The target is a YraN family protein from a Phycisphaerae bacterium.

Target sequence: MLLQSLFSGTNNSRSTTAKRIGNFGEQFASKYLNRAGWAIISRNLHFGHDELDILALDPSRKNLVIIEVRTTASGGAPERTVTHKKRRALSRIARALKSEAQQHNCRLRVDIITIRIVANTHEIRHFKAVAVV

Starting nanobody, numbered sequentially along the chain: QVQLVETGGGLVQAGGSLRLSCAASGNISKFFMMGWYRQAPGKQRELVAAIFFRGAIFYADSVQGRFTISRDNAKNAVYLQMNSLTPEDTAVYFCNAIGPPPGKPGGMDIYWGQGTQVTVSS

The predicted pose of the binder on its target:
């Protein structure tokens, strides 16, 4: 298992593995939110060239929340990997949705969920109301 | 107290078109969002199209350019025109609405229809 021919450069399994880790992290985030009483409106929603990972209503239904999901398979701190470029993209999406939310006495908010995957375990952290500007 | 009833589902050949309709018992002009979701066997339910209170419209990538959502406040209905259908569009389609409960200002209750089957044969 540790010395498979797939690690000898006969394929691009590193890129495929990173995609599977990211997809796994988004599935975990979705399950966490559902169990916590959130209503997920959409995953992978596009706003022009920008994309958000999850759009949801919190359990109180008073917050419309853009949720960025960050996943790592190592011991890193994935919440620190949100670049300035990504923060600007999230800010543009937030401005587009703010007027829609305000019409219904609902506040727009941005959260980060981080998923750290180690072997067959994972750790979820939910950072609420993150400044993105 | 808000009821959503979907109609227009059925069997259609690939390349064909269908129009789904969603009749609401409440006043849809006050809803924050109305949308169409779909769920294929063994898959998670996904948003297909949404129309927001101020008229912003969003589509999933997989249906962009083929599907059109529209709202008719006078008829209290929301529609999904589906063109250029493929077998991958086969799913149960659900109408959804998000908005204040009747008699209460503010808040965002979530309402679902029972779903209508769309089957696209090759």
């Amino acid at each position: 298992m540790l010395l498979q021919s797939l690690f000898s450069g006969t394929n691009n399994s590193r890129s495929t593995t990173a995609k599977r880790i990211g997809n796994f992290g988004e599935q975990f985030a979705s399950k966490y939110l559902n169990r916590a009483g959130w209503a997920i409106i959409s995953r992978n929603l596009h706003f022009g060239h920008d994309e958000l990972d999850i759009l949801a209503l919190d359990p109180s239904r008073k917050n419309l929340v853009i949720i960025e999901v960050r996943t790592t398979a190592s011991g890193g701190a994935p919440e620190r990997t949100v670049t300035h470029k990504k923060r600007r993209a999230l800010s543009r999406i937030a401005r587009a949705l703010k007027s829609e939310a305000q019409q219904h006495n609902c506040r727009l908010r941005v959260d980060i969920i981080t998923i750290r995957i180690v072997a067959n375990t994972h750790e979820i952290r939910h950072f609420k109301a993150v400044a993105v500007v | 107290q808000v009821q959503l009833v979907e109609t227009g589902g059925g069997l259609v050949q690939a390349g064909g078109s269908l129009r789904l309709s969603c009749a609401a018992s409440g006043n849809i002009s006050k809803f924050f969002m109305m949308g169409w979701y779909r769920q294929a066997p063994g898959k998670q339910r996904e948003l297909v199209a949404a129309i927001f209170f101020r008229g912003a419209i969003f589509y999933a990538d997989s249906v962009q350019g083929r599907f059109t959502i529209s709202r008719d406040n006078a008829k209290n209905a929301v529609y999904l025109q589906m063109n250029s259908l493929t077998p991958e569009d086969t799913a149960v389609y659900f109408c959804n609405a998000i908005g204040p409960p009747p008699g209460k200002p503010g808040g965002m209750d979530i309402y679902w229809g029972q779903g209508t089957q769309v089957t696209v044969s090759s």

All structures and binding outcomes here were computed, not measured.

Trial 1 changed the nanobody's Arg54 to Phe (CDR2) and Ile110 to Val (CDR3). Arg54 hydrogen-bonded to target Ser99 and lay against Glu100 and Gln103, while Ile110 grazed target Ala39 and Arg61. Predicted affinity was far lower than for the template, the best design so far. No reliable pose emerged. Phe cannot make Arg's side-chain hydrogen bond, but either mutation could have been responsible.

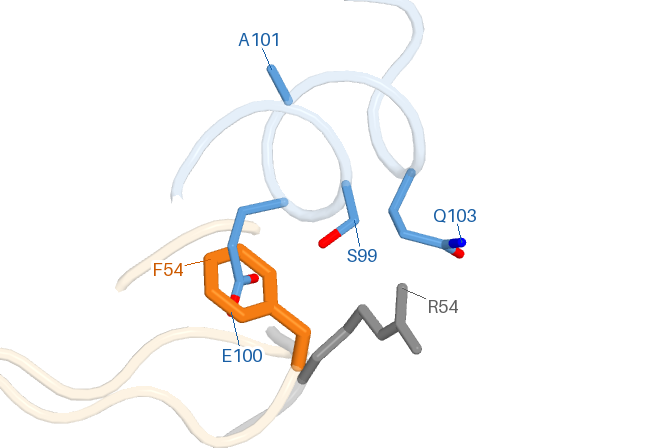
Arg54 to Phe, overlaid on the earlier pose near target Ser99, Glu100 and Gln103, with the old side chain gray, the new one orange and target residues blue. These views use one predicted model apiece and draw its polar contacts as dashes; some don't hold up in repeat predictions, and the text doesn't count them.

Trial 2 made Ala56 to Tyr and Ile110 to Asp, with Ala56 in CDR2 resting against target Glu100. Predicted binding dropped sharply, and the model could not place the nanobody with confidence. Tyr may have been too bulky, or a charge at 110 unwelcome.

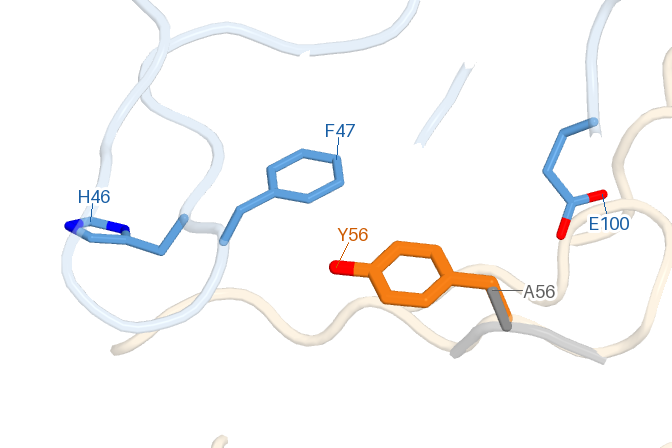
Ala56 to Tyr, overlaid on the earlier pose near target Phe47 and Glu100.

Trial 3 combined Lys30 to Arg (CDR1) with Phe53 to Leu (CDR2). Lys30's backbone hydrogen-bonded to target His104, and Phe53's to Glu100, with its ring against Gln103 and His104. Modelled recognition about equalled the template's. Both replacements kept those contacts, as might be expected of conservative swaps at positions that bond through the backbone.

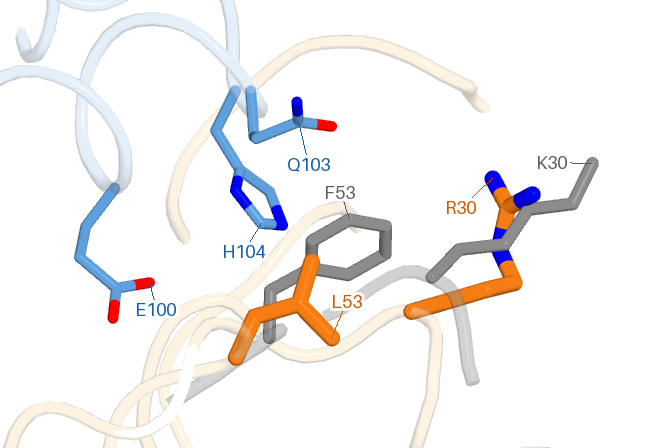
Phe53 to Leu and Lys30 to Arg beside target Glu100, Gln103 and His104.

Trial 4 tried Phe31 to Ile (CDR1) and Ile98 to Val (CDR3). Phe31 brushed target His104, and Ile98 touched target Ile41 and Leu57. Predicted affinity was similar to the template's. Ile31 stayed peripheral and the shorter Val98 reached only Ile41, though binder Ile110 now met Ile41 too, perhaps compensating.

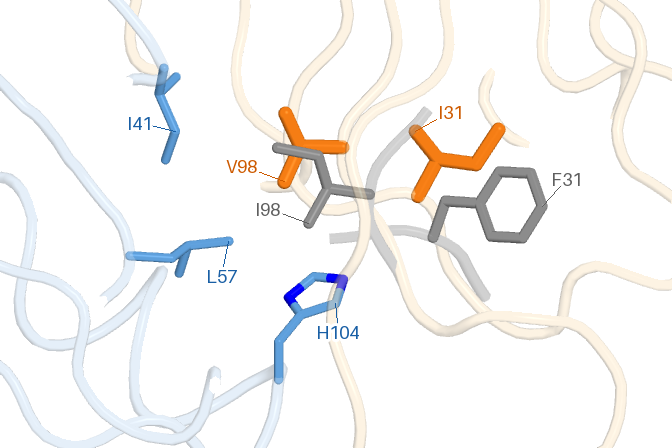
Ile98 to Val and Phe31 to Ile with target Ile41, Leu57 and His104.

Trial 5 made Arg54 to Leu, Phe58 to Leu and Met108 to Phe. Besides Arg54's bond to target Ser99, this involved Phe58 (CDR2) on target Leu45 and Phe47, and Met108 (CDR3) on target His104 and Cys106. Predicted binding stayed put. Leu54 lost the Ser99 bond, Leu58 kept its partners, and Phe108 added target Leu57. A loss and a gain may have cancelled.

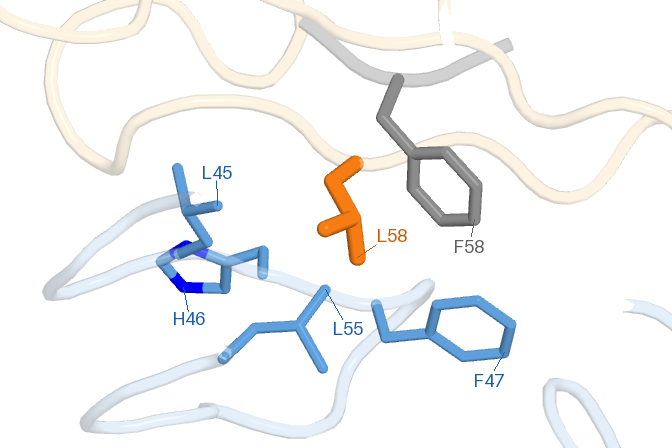
Phe58 to Leu beside target Leu45 and Phe47.

Trial 6 changed Gly55 to His (CDR2) and Gly106 to Ala (CDR3), glycines that only skimmed target Glu100 and Asn105, respectively. Computed recognition roughly matched the template's. His55 found no lasting partner and Ala106 met target His104. Binder Phe52 and Phe53 lost their hold on Glu100, so the contacts seem to have shifted without net benefit.

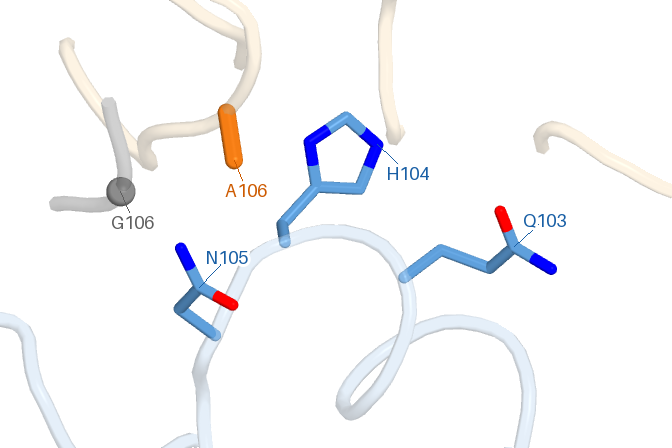
Gly106 to Ala near target His104 and Asn105.

Trial 7 paired Phe53 to Ile, at the position touching target Glu100, Gln103 and His104, with Ile110 to Val at the fringe. Predicted affinity was far below the template's, with no trustworthy pose. Ile branches closer to the backbone than the tolerated Leu and may have fitted poorly. However, every lost pose so far had also involved Val or Asp at 110.

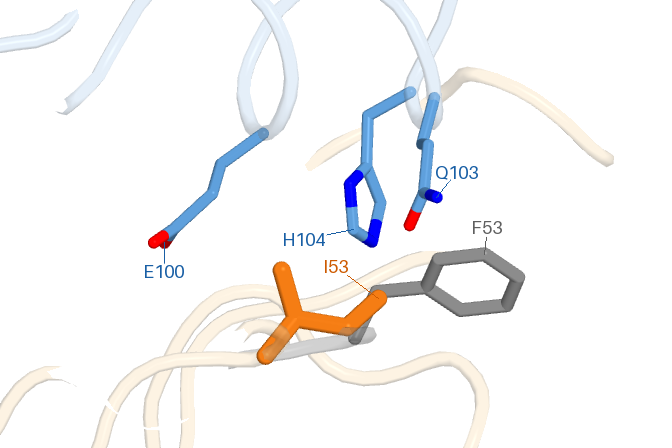
Phe53 to Ile with target Glu100, Gln103 and His104.

Trial 8 made Phe58 to Leu and Ile110 to Met. Phe58 covered target Leu45 and Phe47, and Ile110 lightly touched target Ala39 and Arg61. Predicted binding went up, and this variant became the template. Leu58 retained Phe47 and Met110 only brushed Ala39, so the contacts did not explain the gain.

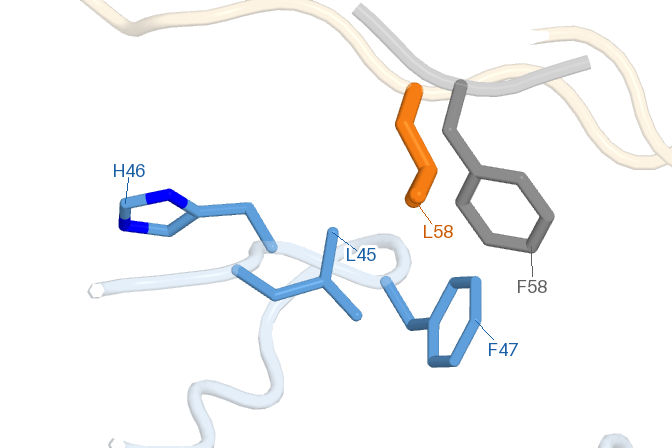
Phe58 to Leu near target Leu45, His46 and Phe47.

Trial 9 combined Phe32 to Leu (CDR1), Ala56 to Val and Met108 to Phe. Phe32 lay against target Leu64, Glu100 and His104, Ala56 hardly reached Glu100, and Met108 touched His104. Modelled recognition improved greatly over the template, and all three were carried forward.

Leu32 kept Glu100 and His104. Val56 fitted against target Phe47, Ala96 and Glu100, with a backbone hydrogen bond to Glu100. Phe108 spread across target Leu57, His104 and Cys106 and bonded backbone to backbone with Arg61. Better filling of two largely hydrophobic patches probably helped, although Phe108 had brought no net gain with different partners in trial 5.

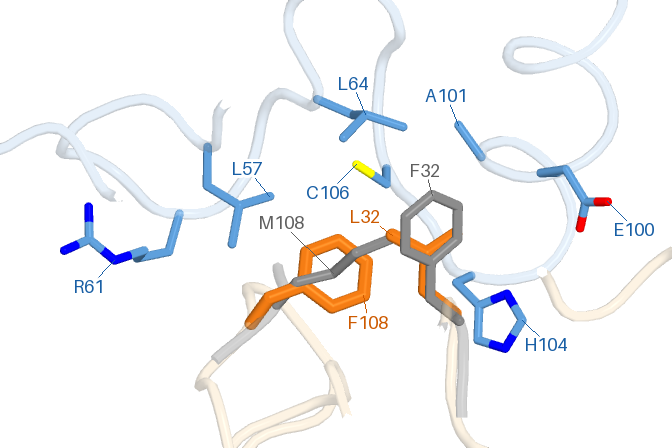
Phe32 to Leu and Met108 to Phe among target Leu57, Arg61, Leu64, Glu100, His104 and Cys106.

Trial 10 made Gly106 to Asp and Gly107 to Val in CDR3. The first glycine skimmed target Asn105, the second target Arg61 and Lys62. Predicted affinity was higher, making this the new template. Asp106 formed a salt bridge with Lys62, and Val107 settled against Arg61 and Lys62. An acid suits that basic loop, and replacing glycines may also have steadied CDR3.

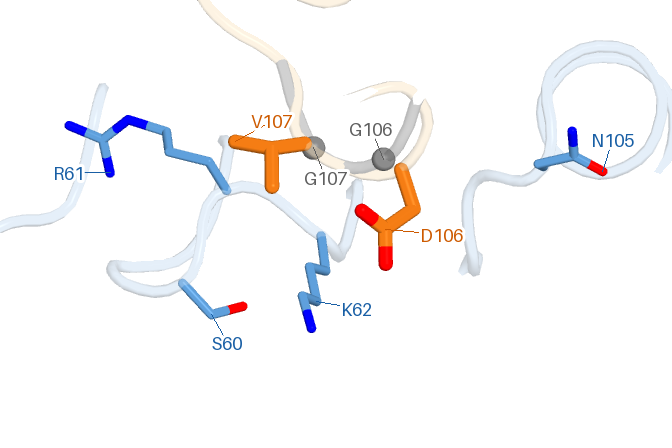
Gly106 to Asp and Gly107 to Val beside target Arg61, Lys62 and Asn105.

Trial 11 tested Gly99 to Ala and Phe108 to Leu in CDR3. Gly99 had no consistent partner, whereas Phe108 touched target Leu57, His104, Asn105 and Cys106. Predicted binding went down. Ala99 remained off the target, and Leu108 kept the Arg61 backbone bond but lost His104 and Asn105. The ring's reach was probably missed, though Ala99 could have altered the loop.

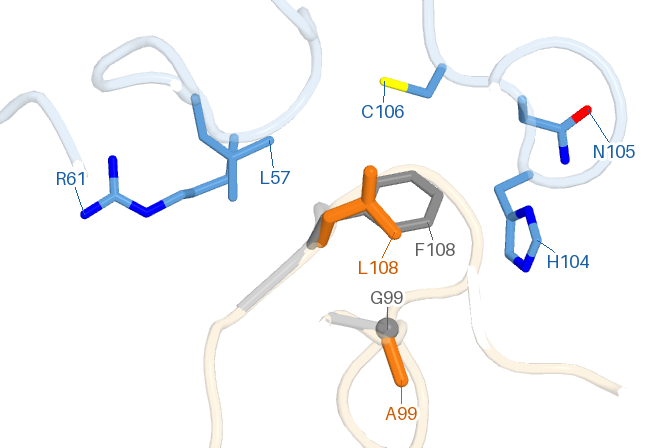
Phe108 to Leu and Gly99 to Ala with target Leu57, His104, Asn105 and Cys106.

Trial 12 changed Ser29 to Arg (CDR1) and Asp106 to Ser. Ser29's backbone bonded to target His104, and Asp106 paired with target Lys62. Computed recognition was about equal to the template's. Both interactions disappeared, while binder Lys30 picked up a backbone bond to His104. The salt bridge therefore looked dispensable, plausibly because exposed charge pairs compete with water.

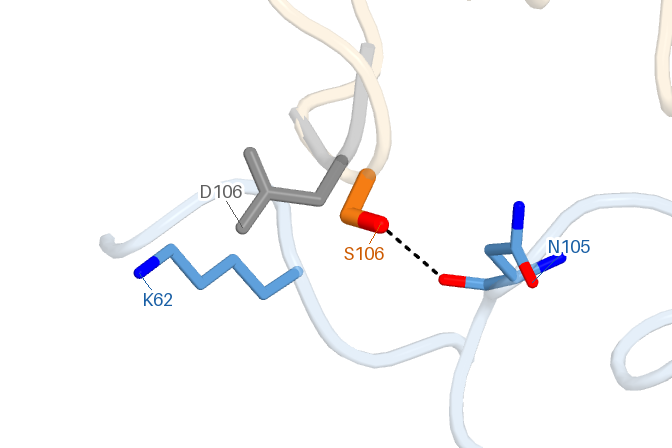
Asp106 to Ser near target Lys62 and Asn105.

Trial 13 made Gly55 to Thr, Val56 to Glu and Ile57 to Tyr in CDR2. The backbones of 55 and 56 bonded to target Glu100, Val56 nestled against target Phe47, Ala96 and Leu97, and Ile57 grazed target His46 and Phe47. Predicted affinity was lower than the template's. Those backbone bonds vanished, Glu56 kept only Phe47, and Tyr57 made no stable contact. An acid in a hydrophobic spot beside Glu100 was a likely cause.

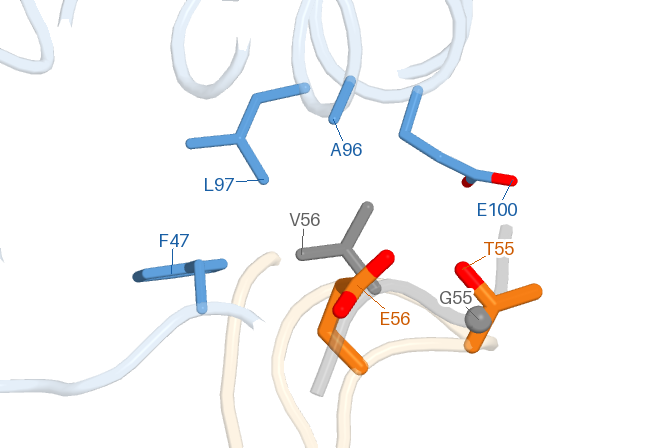
Val56 to Glu and Gly55 to Thr with target Phe47, Ala96, Leu97 and Glu100.

Trial 14 combined Phe52 to Glu, Gly55 to Arg and Leu58 to Val in CDR2. Phe52 sat against target Leu64, Leu97 and Glu100, Gly55 bonded to Glu100, and Leu58 touched target Leu45 and Phe47. Predicted binding fell steeply, leaving no dependable pose. Burying Glu52 between leucines and next to another acid would be costly, though the other mutations may have contributed.

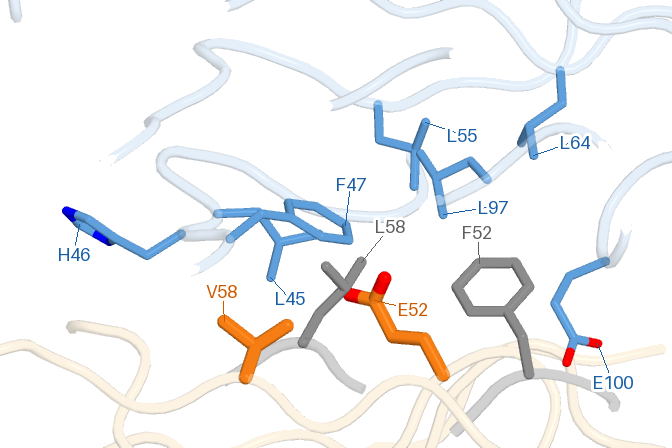
Phe52 to Glu and Leu58 to Val among target Leu45, Phe47, Leu64, Leu97 and Glu100.

Trial 15 tried Phe52 to Val, Phe53 to Leu and Gly55 to Tyr. All three original residues engaged target Glu100, with Phe52 also on Leu64 and Leu97 and Phe53 on His104. Modelled recognition was much poorer than the template's. Val52 touched only target Leu55, Leu53 moved toward target Leu97 and Ala101, and Tyr55 bonded to target Ala96's backbone. Since Leu53 had been tolerated earlier, suspicion fell on the missing ring at 52 or the bulk at 55.

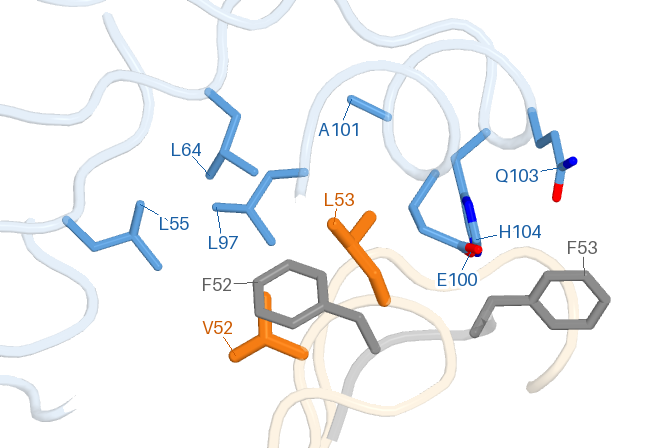
Phe52 to Val and Phe53 to Leu with target Leu55, Leu64, Leu97, Glu100 and His104.

Trial 16 made Leu32 to Tyr and Leu58 to Trp. Leu32 touched target Glu100 and His104, and Leu58 target Leu45 and Phe47. Predicted affinity was lower than the template's. Tyr32 reached target Leu64 and Ala101 and bonded to Leu97's backbone, but left His104. Trp58 bonded to target His46's backbone but left Phe47. The larger rings apparently traded away good packing for their hydrogen bonds.

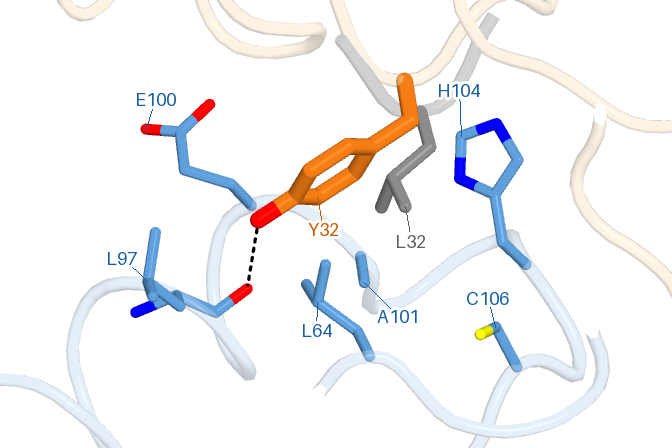
Leu32 to Tyr among target Leu64, Leu97, Glu100, Ala101 and His104.

Trial 17 changed Leu32 to Asp and Phe53 to Trp, where both old residues contacted target Glu100 and His104. Predicted binding went down. Asp32 hydrogen-bonded to His104 but lost Glu100, perhaps through charge repulsion, and Trp53 kept only its backbone bond to Glu100. Binder Ser29, Phe31 and Phe108 also let go of His104, suggesting a wider disturbance there.

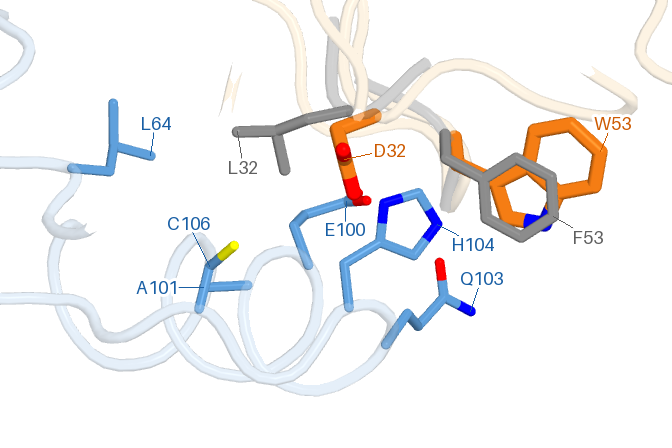
Leu32 to Asp and Phe53 to Trp near target Glu100 and His104.

Trial 18 paired Phe52 to Pro with Phe53 to Ile, replacing the rings against target Leu64 and Leu97 and against target His104, respectively. Computed recognition was far poorer than the template's. Ile53 preserved Phe53's contacts, whereas Pro52 retained only target Glu100. That pointed to the vacated hydrophobic site, possibly along with backbone strain from proline.

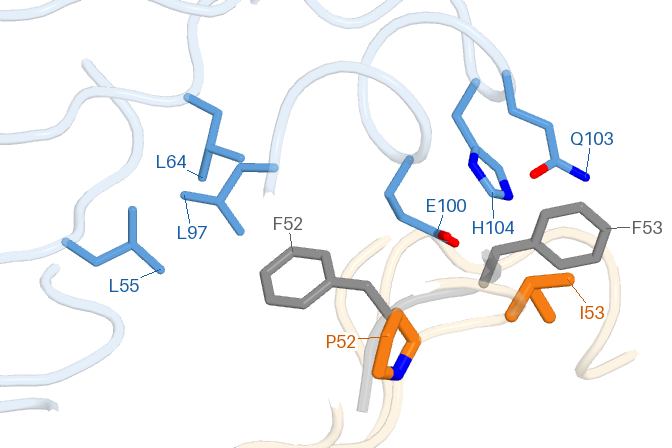
Phe52 to Pro and Phe53 to Ile with target Leu64, Leu97, Glu100 and His104.

The best design overall came from trial 10, with a confidently modelled interface and far better predicted binding than the start. It carried Phe32 to Leu, Ala56 to Val, Phe58 to Leu, Gly106 to Asp, Gly107 to Val, Met108 to Phe and Ile110 to Met.

Final sequence: QVQLVETGGGLVQAGGSLRLSCAASGNISKFLMMGWYRQAPGKQRELVAAIFFRGVILYADSVQGRFTISRDNAKNAVYLQMNSLTPEDTAVYFCNAIGPPPGKPDVFDMYWGQGTQVTVSS

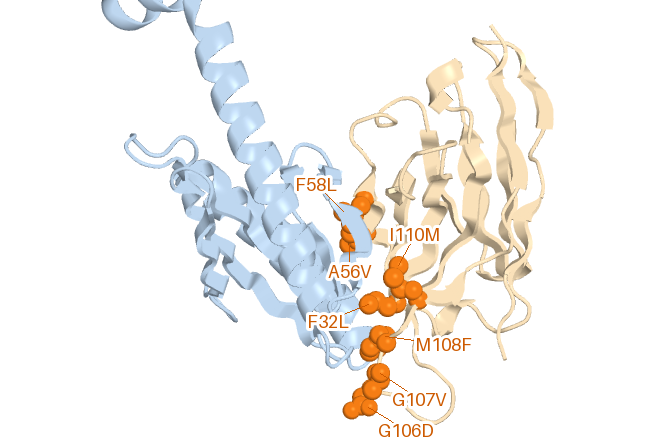
The final complex, with the target pale blue, the nanobody pale orange and side chains that differ from the start as orange spheres.

Every trial changed several residues, so preferences at single positions remain inferences. The predictions favor well-fitted hydrophobic side chains around the target helix bearing Glu100 and His104 and on the neighboring strands. On the binder, that means Phe52 against target Leu64 and Leu97, a compact Val56 by Phe47 and Ala96, Leu at 32 and 58, Phe or Leu at 53, and Phe108 spanning Leu57, His104 and Cys106. Val107 suits the target's Arg61 and Lys62 loop, while an acid at 106 appears optional.

The favored design also keeps backbone hydrogen bonds from CDR2, including Gly55, to target Glu100 and from CDR1 to His104. Arg54 bonds to target Ser99, and framework Tyr37, Asp61 and Gln64, all left untested, hold target Ile41 and His46. The predictions argue against replacing Phe52, putting acids at 32, 52 or 56, using oversized rings at 32, 53, 56 or 58, shrinking Phe108, or placing Val or Asp at 110.